# A nanobody against an acidic helical surface of a RidA family protein

The surface that this nanobody covered on its target, a RidA family protein, was built mostly from helices, with loops contributing the rest. It was rich in glutamate and aspartate, set among histidine and tyrosine rings.

Target sequence: MKKSIVPEEFRHYFSDWHFSPVIEADGTVYLSGVTAARKDKPISKHPEEQFHDAFYKLGVYLKAAGLDYENIVEMTTFHIDLKKHIDVFSKVKDEYVKAPYPAWSAIGVAEFIPENALVEMRIVAKR

Starting nanobody (VHH, 113 residues): QVQLQESGGGLVQPGGSLRLSCAASGTIVSRNYMGWYRQAPGKERELVASISSKGDTSYAESVEGRFTISRDNVKNTLYLQMNSLKPEDTAMYYCRDFHTDSWGQGTQVTVSS

In silico complex, binder last:
């Protein structure tokens, strides 16, 4: 029915926080929110660097499901200080996400659980 | 496997110049977001220059106007031209491929008066 996919680096999300980084059902792949957080590493305070780190982590999740960025069909991105950072975020996003582009919503929020996080990405991908 | 190897570091007097190279294999330098970092003893590693897949460059304030990042697509090599070097530029310099989160082993730059 559904298949949990847990990249080894992020096993603690499953074991300790009780959520799956990646869930597949009927060829549709749902990702839990992706921030730049890595185990035992602070998130970079530099927005451009942090956004690259977040996209790298997104790639790790997709690769664990046998997918890549071109399989993304929908992106919802949540941002602290959205208007301040959106131009840099968009520039970084263009390095990874190419045409045909996924559906995209960008929304400002007040805070995230990980310290220093400026973005969290909710991704739906398809085989 | 991605491998990055820095070279071109050394000892130089203030006001001098060095050109660092980062030879890459297992990745295509012209297709990826690339950067140069430096780390002085006891300090955090900092991004000093970056270049996008489209060739757009960015620099830390402390090096802008003195450092130039570039690449040679034929040689698959990233460069950092460092001019008007100052003692505070003394550090281990690393290249990074952001798409693969790959790092070189570093090359030492020492600027001594």
């Amino acid at each position: 029915m559904k298949k949990s996919i847990v990249p080894e680096e992020f096993r603690h999300y499953f074991s300790d926080w009780h959520f799956s980084p990646v869930i597949e059902a009927d060829g549709t792949v749902y990702l839990s929110g992706v921030t730049a957080a890595r185990k035992d590493k602070p998130i970079s305070k530099h927005p451009e660097e942090q956004f690259h780190d977040a996209f790298y982590k997104l790639g790790v999740y997709l690769k664990a499901a046998g997918l890549d960025y071109e399989n993304i069909v929908e992106m919802t991105t949540f941002h602290i200080d959205l208007k301040k950072h959106i131009d840099v975020f968009s520039k970084v996003k263009d390095e990874y996400v190419k045409a045909p582009y996924p559906a995209w919503s960008a929304i400002g929020v007040a805070e995230f659980i990980p310290e220093n996080a400026l973005v969290e990405m909710r991704i739906v991908a398809k085989r | 496997q991605v491998q990055l190897q820095e070279s071109g570091g050394g000892l130089v007097q203030p006001g001098g110049s060095l050109r660092l190279s980062c030879a890459a294999s297992g990745t295509i330098v012209s297709r990826n977001y690339m950067g140069w970092y430096r780390q002085a003893p006891g300090k955090e590693r900092e991004l000093v220059a970056s270049i996008s897949s489209k060739g757009d460059t960015s620099y830390a304030e402390s090096v802008e106007g003195r450092f130039t990042i570039s690449r040679d697509n034929v040689k698959n090599t990233l460069y950092l031209q460092m001019n008007s070097l100052k003692p505070e530029d003394t550090a281990m310099y690393y290249c990074r491929d952001f798409h693969t989160d790959s790092w070189g082993q570093g090359t030492q730059v020492t600027v001594s008066s």

All structures and effects were computed rather than measured, by predicting each complex and comparing how the interfaces scored. Each variant was judged against the parent sequence, meaning the best design up to that point. Residues are numbered sequentially along each chain, without an antibody numbering scheme, and all mutations were in the binder.

In the starting model, Y33 in the binder's CDR1 loop and S53 in CDR2 converged on target E95, while framework Y37 hydrogen-bonded to target E49. From CDR3, R96 formed salt bridges with target E49 and D53, and D101 with target R38.

## The residues around target E95

The mutation Y to L at position 33 made the modelled interaction much weaker. The tyrosine had hydrogen-bonded to target E48 and rested against E48, H52 and E95, whereas the leucine variant could not be placed reliably. Leucine may have been a poor match because it kept bulk beside the carboxylates while offering them no polar group.

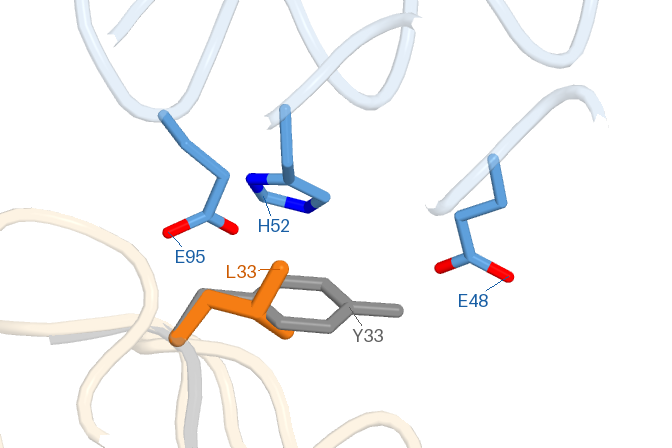
Y to L at position 33, laid onto the parent's pose, with the old side chain in gray, the new one in orange and target E48, H52 and E95 in blue. Dashes in these pictures mark polar contacts in a single prediction; only those that persist from model to model count as bonds in the text.

Changing S to R at position 53 was predicted to weaken binding greatly. Serine had held target E95 through both backbone and side-chain hydrogen bonds, and with arginine no dependable arrangement emerged. Although its charge complements glutamate, arginine was probably too long to reproduce this close pairing.

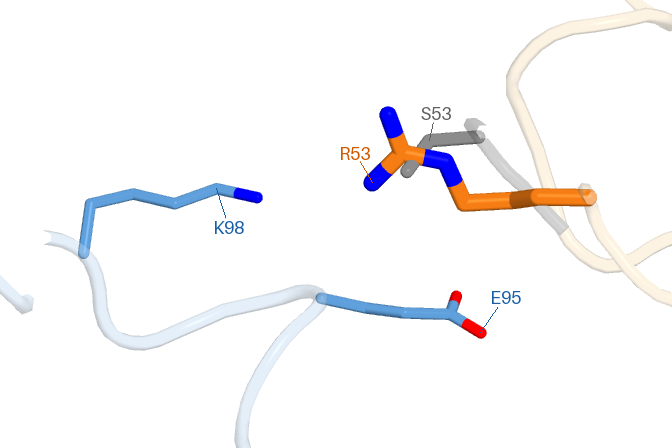
S to R at position 53, with target E95 and K98.

A variant with H to T at position 99 was inferior by the score. The histidine had lain against target E95 and Y96. The new complex was too uncertain to interpret, but a short, branched threonine may have lacked the reach to cover that surface.

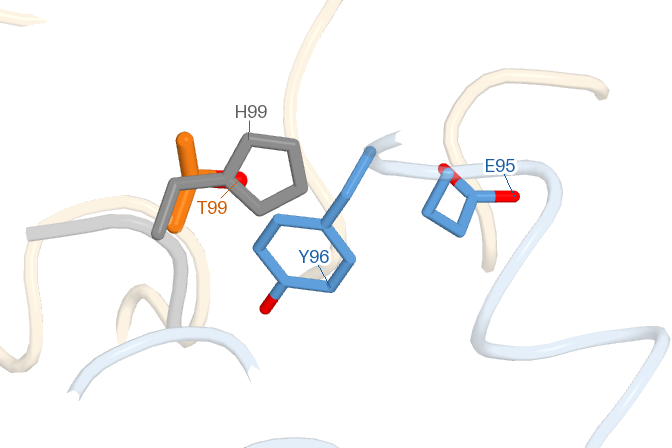
H to T at position 99, beside target E95 and Y96.

With Y to G at position 33, the modelled interaction got stronger, and this variant became the parent sequence. The ring's contacts with target E48, H52 and E95 gave way to a hydrogen bond from the glycine backbone to E95. Elsewhere, binder S50 gained a hydrogen bond to target E48, and binder H99 met target Y69. Removing the side chain apparently let the main chain approach the helix, while another residue took over the bond to E48.

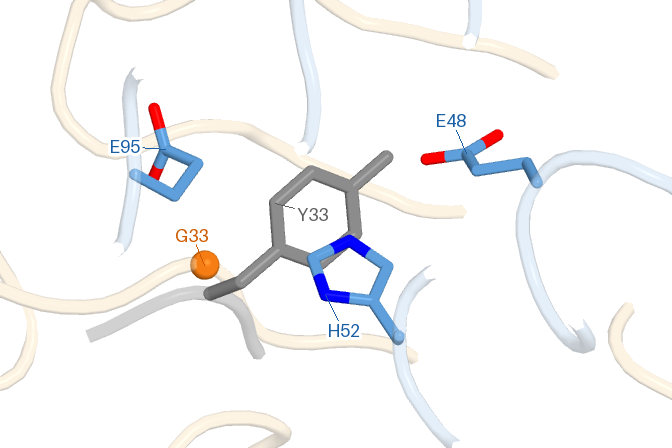
Y to G at position 33, with target E48, H52 and E95.

The mutation G to H at position 33 was expected to hurt badly. Histidine lay against target E48, H52 and E95 and hydrogen-bonded to each. Binder F98 also gained contact with target E49, while binder H99 left target Y69 to touch and hydrogen-bond to E95. These added contacts did not account for the result. The loss of the backbone bond from position 33 to E95 may have mattered more.

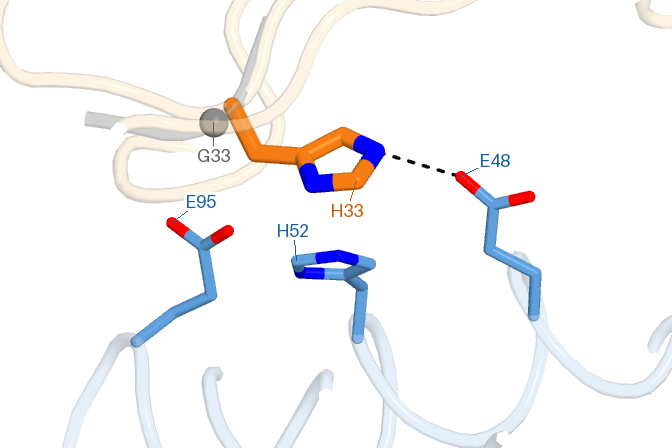
G to H at position 33, among target E48, H52 and E95.

## CDR2 and CDR3 across the helical face

One variant combined S to L at position 53, F to M at position 98 and T to L at position 100, and it was far inferior by the score. In the parent, S53 bonded to target E95, F98 lay on target H52 with a backbone hydrogen bond to Y96, and T100 grazed target Y56. The variant had no trustworthy docking geometry. Leucine could not replace the serine hydroxyl, but no single mutation could be blamed.

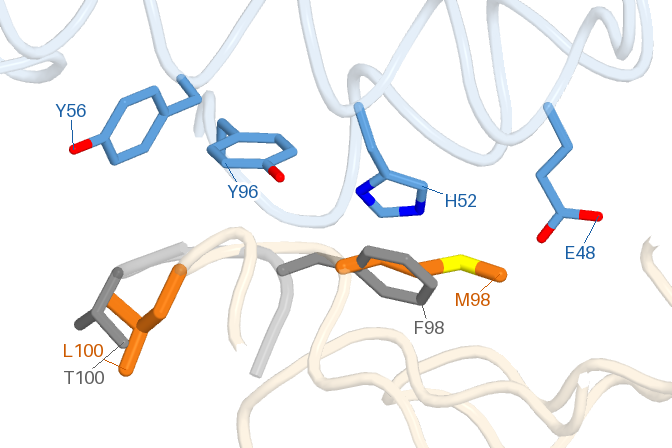
F to M at position 98 and T to L at position 100, with target E48, H52, Y56 and Y96.

Predicted binding fell sharply with S to K at position 52. The serine had only brushed target E95, yet lysine left the binder's placement unresolved. A lightly contacting position may still have little room for a long side chain, even one of favorable charge.

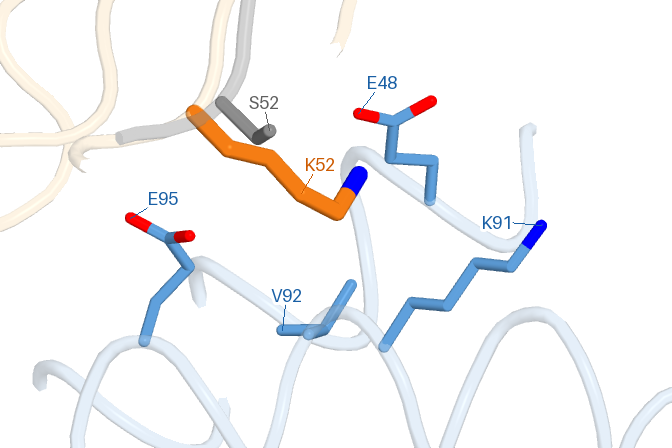
S to K at position 52, near target E48, K91, V92 and E95.

Together, I to T at position 28, H to R at position 99 and T to S at position 100 were predicted to strengthen binding, and all three joined G33 in the parent sequence. Arginine kept the histidine's contacts with target Y69 and Y96 and added a salt bridge to target D68. Position 28 had no consistent contact before or after, and position 100 still only skimmed target Y56. Arginine, able to lie along rings and deliver a charge beyond them, was the likeliest contributor, although this variant did not isolate it.

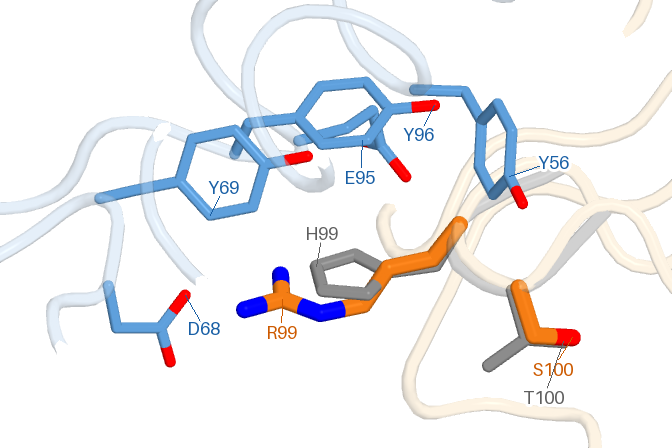
H to R at position 99 and T to S at position 100, with target Y56, D68, Y69, E95 and Y96.

The combination of S to W at position 53, F to Y at position 98 and S to A at position 100 left the modelled interaction much weaker. No convincing complex remained in which to trace the former contacts with target E95, H52 and Y56. A bulky indole in place of the serine bonded to E95 was a plausible cause, though the other mutations may have contributed.

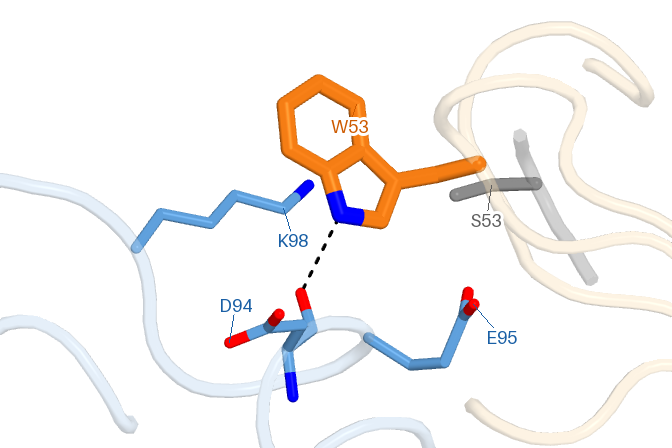
S to W at position 53, with target D94, E95 and K98.

## CDR3 and the neighboring edge of CDR1

On its own, F to H at position 98 was expected to hurt. Histidine stayed against target H52 and added a hydrogen bond to it, and binder L47 came into contact with target E48. However, binder Y37 lost its hydrogen bond to target E49. The more polar ring seemed to shift the interface in a way that cost more than the new bond returned.

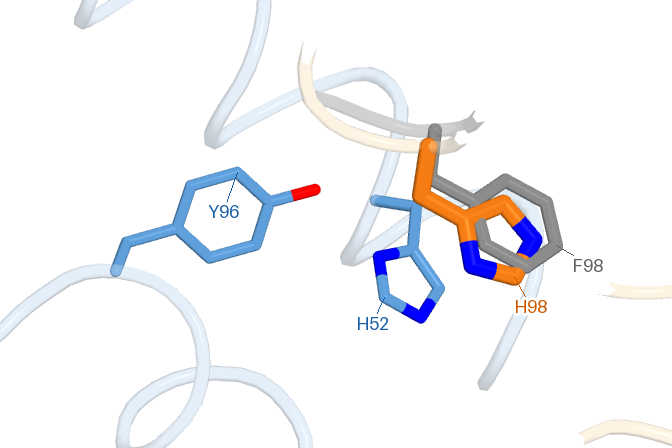
F to H at position 98, beside target H52 and Y96.

The variant carrying R to P at position 99 was far inferior by the score. The salt bridge to target D68 and the contact with Y69 disappeared, leaving only glancing contacts with Y56 and Y96. Proline has neither the length nor the charge of arginine, and it may also have constrained the loop unfavorably.

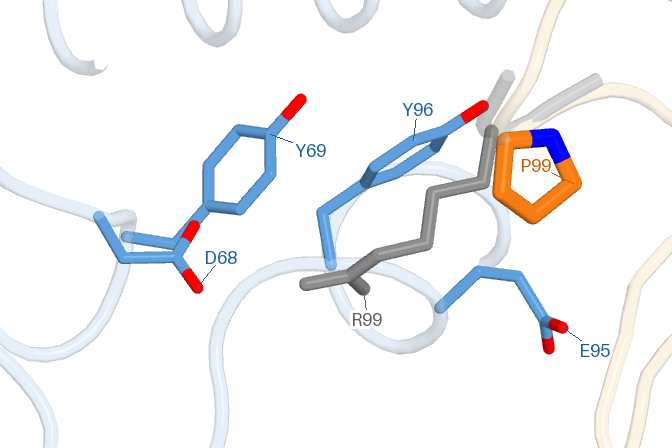
R to P at position 99, with target D68, Y69, E95 and Y96.

Combining N to S at position 32, S to G at position 100 and D to S at position 101 greatly weakened predicted binding. The first two residues had been at the margins of target E95 and Y56, respectively, whereas D101 had paired with target R38 and leaned on Y56. The variant's position on the target was uncertain. Losing the aspartate's charge was a reasonable suspect, as was extra loop flexibility from glycine.

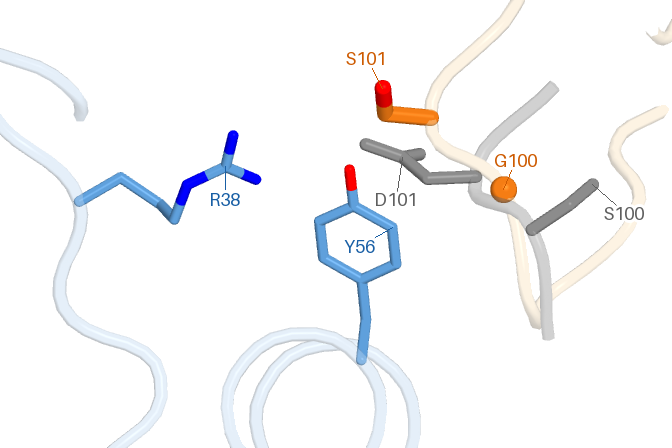
D to S at position 101 and S to G at position 100, with target R38 and Y56.

With R to Q at position 99, S to T at position 100 and D to N at position 101, the modelled interaction got weaker. Glutamine kept contact with target Y96 and hydrogen-bonded to the backbone of E95, but lost D68 and Y69. Asparagine stayed on target Y56 without the salt bridge to R38, and position 100 remained peripheral. Neutral amides thus appeared to be incomplete substitutes for the charged residues, although their separate effects were unknown.

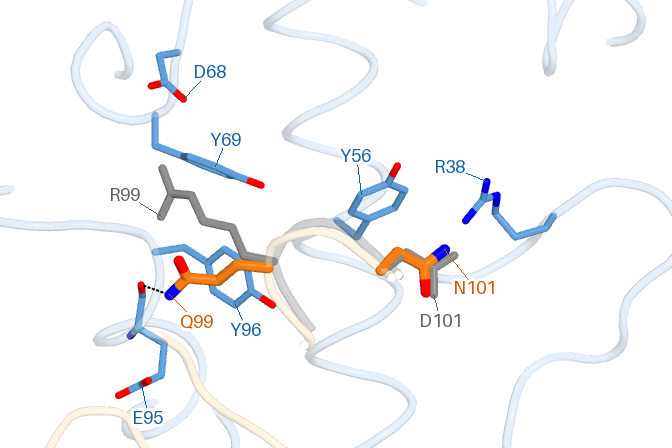
R to Q at position 99 and D to N at position 101, with target R38, Y56, D68, Y69, E95 and Y96.

Changing N to D at position 32 left predicted binding about the same, and the parent kept its asparagine. Both residues made only slight contact with target E95, which may explain why an added negative charge was tolerated.

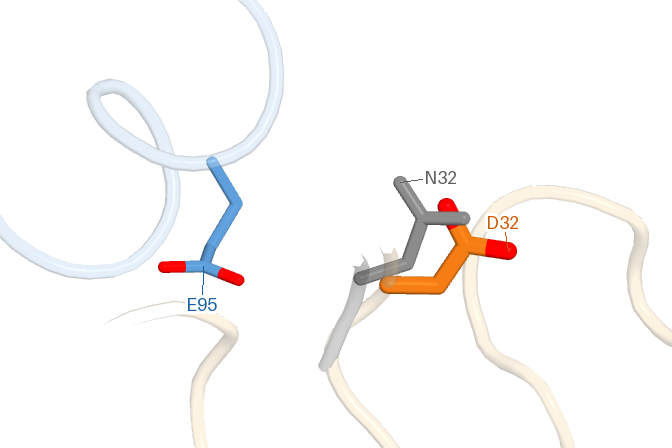
N to D at position 32, near target E95.

## Around target H52 and E48

The mutation F to L at position 98 was predicted to weaken binding severely. Phenylalanine had rested on target H52, and the leucine variant found no well-defined placement. Hydrophobicity alone seemed insufficient, suggesting that the flat ring mattered.

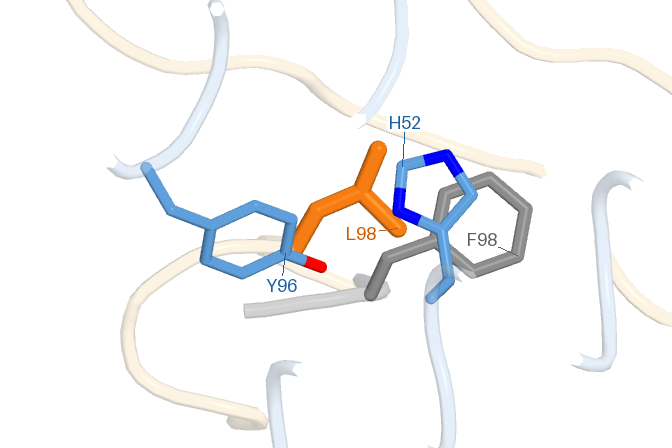
F to L at position 98, with target H52 and Y96.

A variant with S to T at position 53, F to S at position 98 and R to L at position 99 was far inferior by the score. It altered the serine bonded to target E95, removed the ring facing H52 and eliminated the charge paired with D68. Its contacts could not be read with confidence, and any of these changes could have contributed.

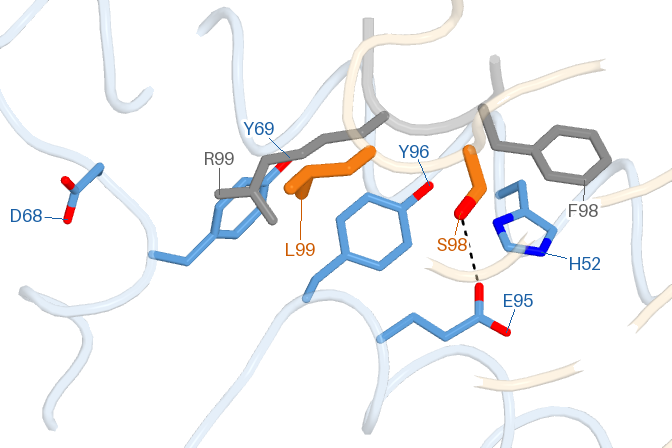
R to L at position 99 and F to S at position 98, with target H52, D68, Y69, E95 and Y96.

After F to Q at position 98, the modelled interaction became much weaker. Glutamine still lay against target H52. As with histidine here, binder L47 gained contact with target E48 while binder Y37 lost its hydrogen bond to E49. A flexible amide probably could not supply the broad nonpolar face of phenylalanine.

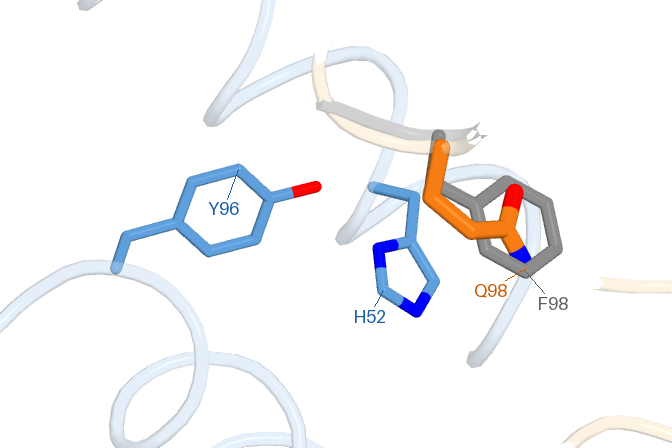
F to Q at position 98, beside target H52 and Y96.

In CDR2, S to F at position 58 was expected to hurt considerably. Serine had scarcely reached target E48, whereas phenylalanine pressed against it. The contacts gave no clear explanation, though covering a carboxylate with a nonpolar ring may have deprived it of water without compensation.

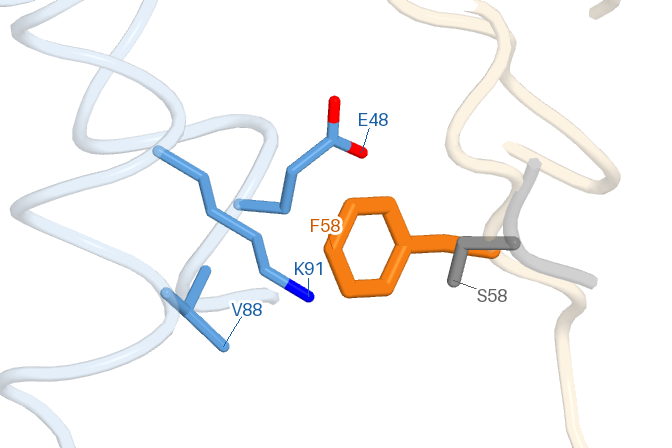
S to F at position 58, with target E48, V88 and K91.

The set of S to A at position 58, F to W at position 98 and R to I at position 99 made predicted binding far weaker. The parent's light touch on target E48 and its contacts with H52, D68, Y69 and Y96 gave way to an unreliable model. Isoleucine could not form the salt bridge and tryptophan may have been too large, but these effects were not separable.

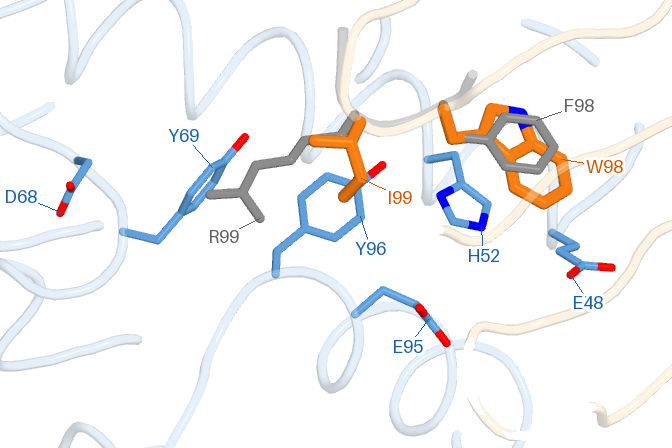
R to I at position 99 and F to W at position 98, with target E48, H52, D68, Y69, E95 and Y96.

## The interface as a whole

The best design carried I to T at position 28, Y to G at position 33, H to R at position 99 and T to S at position 100. It was far superior to the starting nanobody by the score, and its interface was predicted with confidence.

Final sequence: QVQLQESGGGLVQPGGSLRLSCAASGTTVSRNGMGWYRQAPGKERELVASISSKGDTSYAESVEGRFTISRDNVKNTLYLQMNSLKPEDTAMYYCRDFRSDSWGQGTQVTVSS

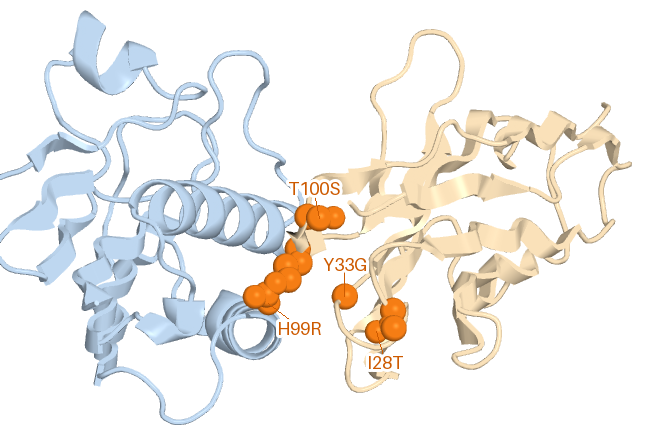
The final complex, with the target in pale blue, the binder in pale orange and the side chains that differ from the start as orange spheres.

The predictions favored a binder that met this surface with precisely placed charges. Binder R99 reached target D68 while lying against Y69 and Y96, and binder D101 paired with target R38. Binder R96 bridged target E49 and D53, K54 paired with target D94, and Y37 and S50 hydrogen-bonded to target E49 and E48, respectively, although these four binder positions were never varied.

Near target E95, the models preferred small residues: glycine at binder position 33, bonding through its backbone, and serine at position 53, bonding through both backbone and hydroxyl. Against target H52, they preferred phenylalanine at position 98 to every replacement tried. They disfavored long or bulky side chains at positions 52, 53 and 58, proline at 99, and variants that stripped the charges from 99 and 101. Extra contacts or extra positive charge were not enough in themselves, and were expected to help only where they fitted the shape of the surface.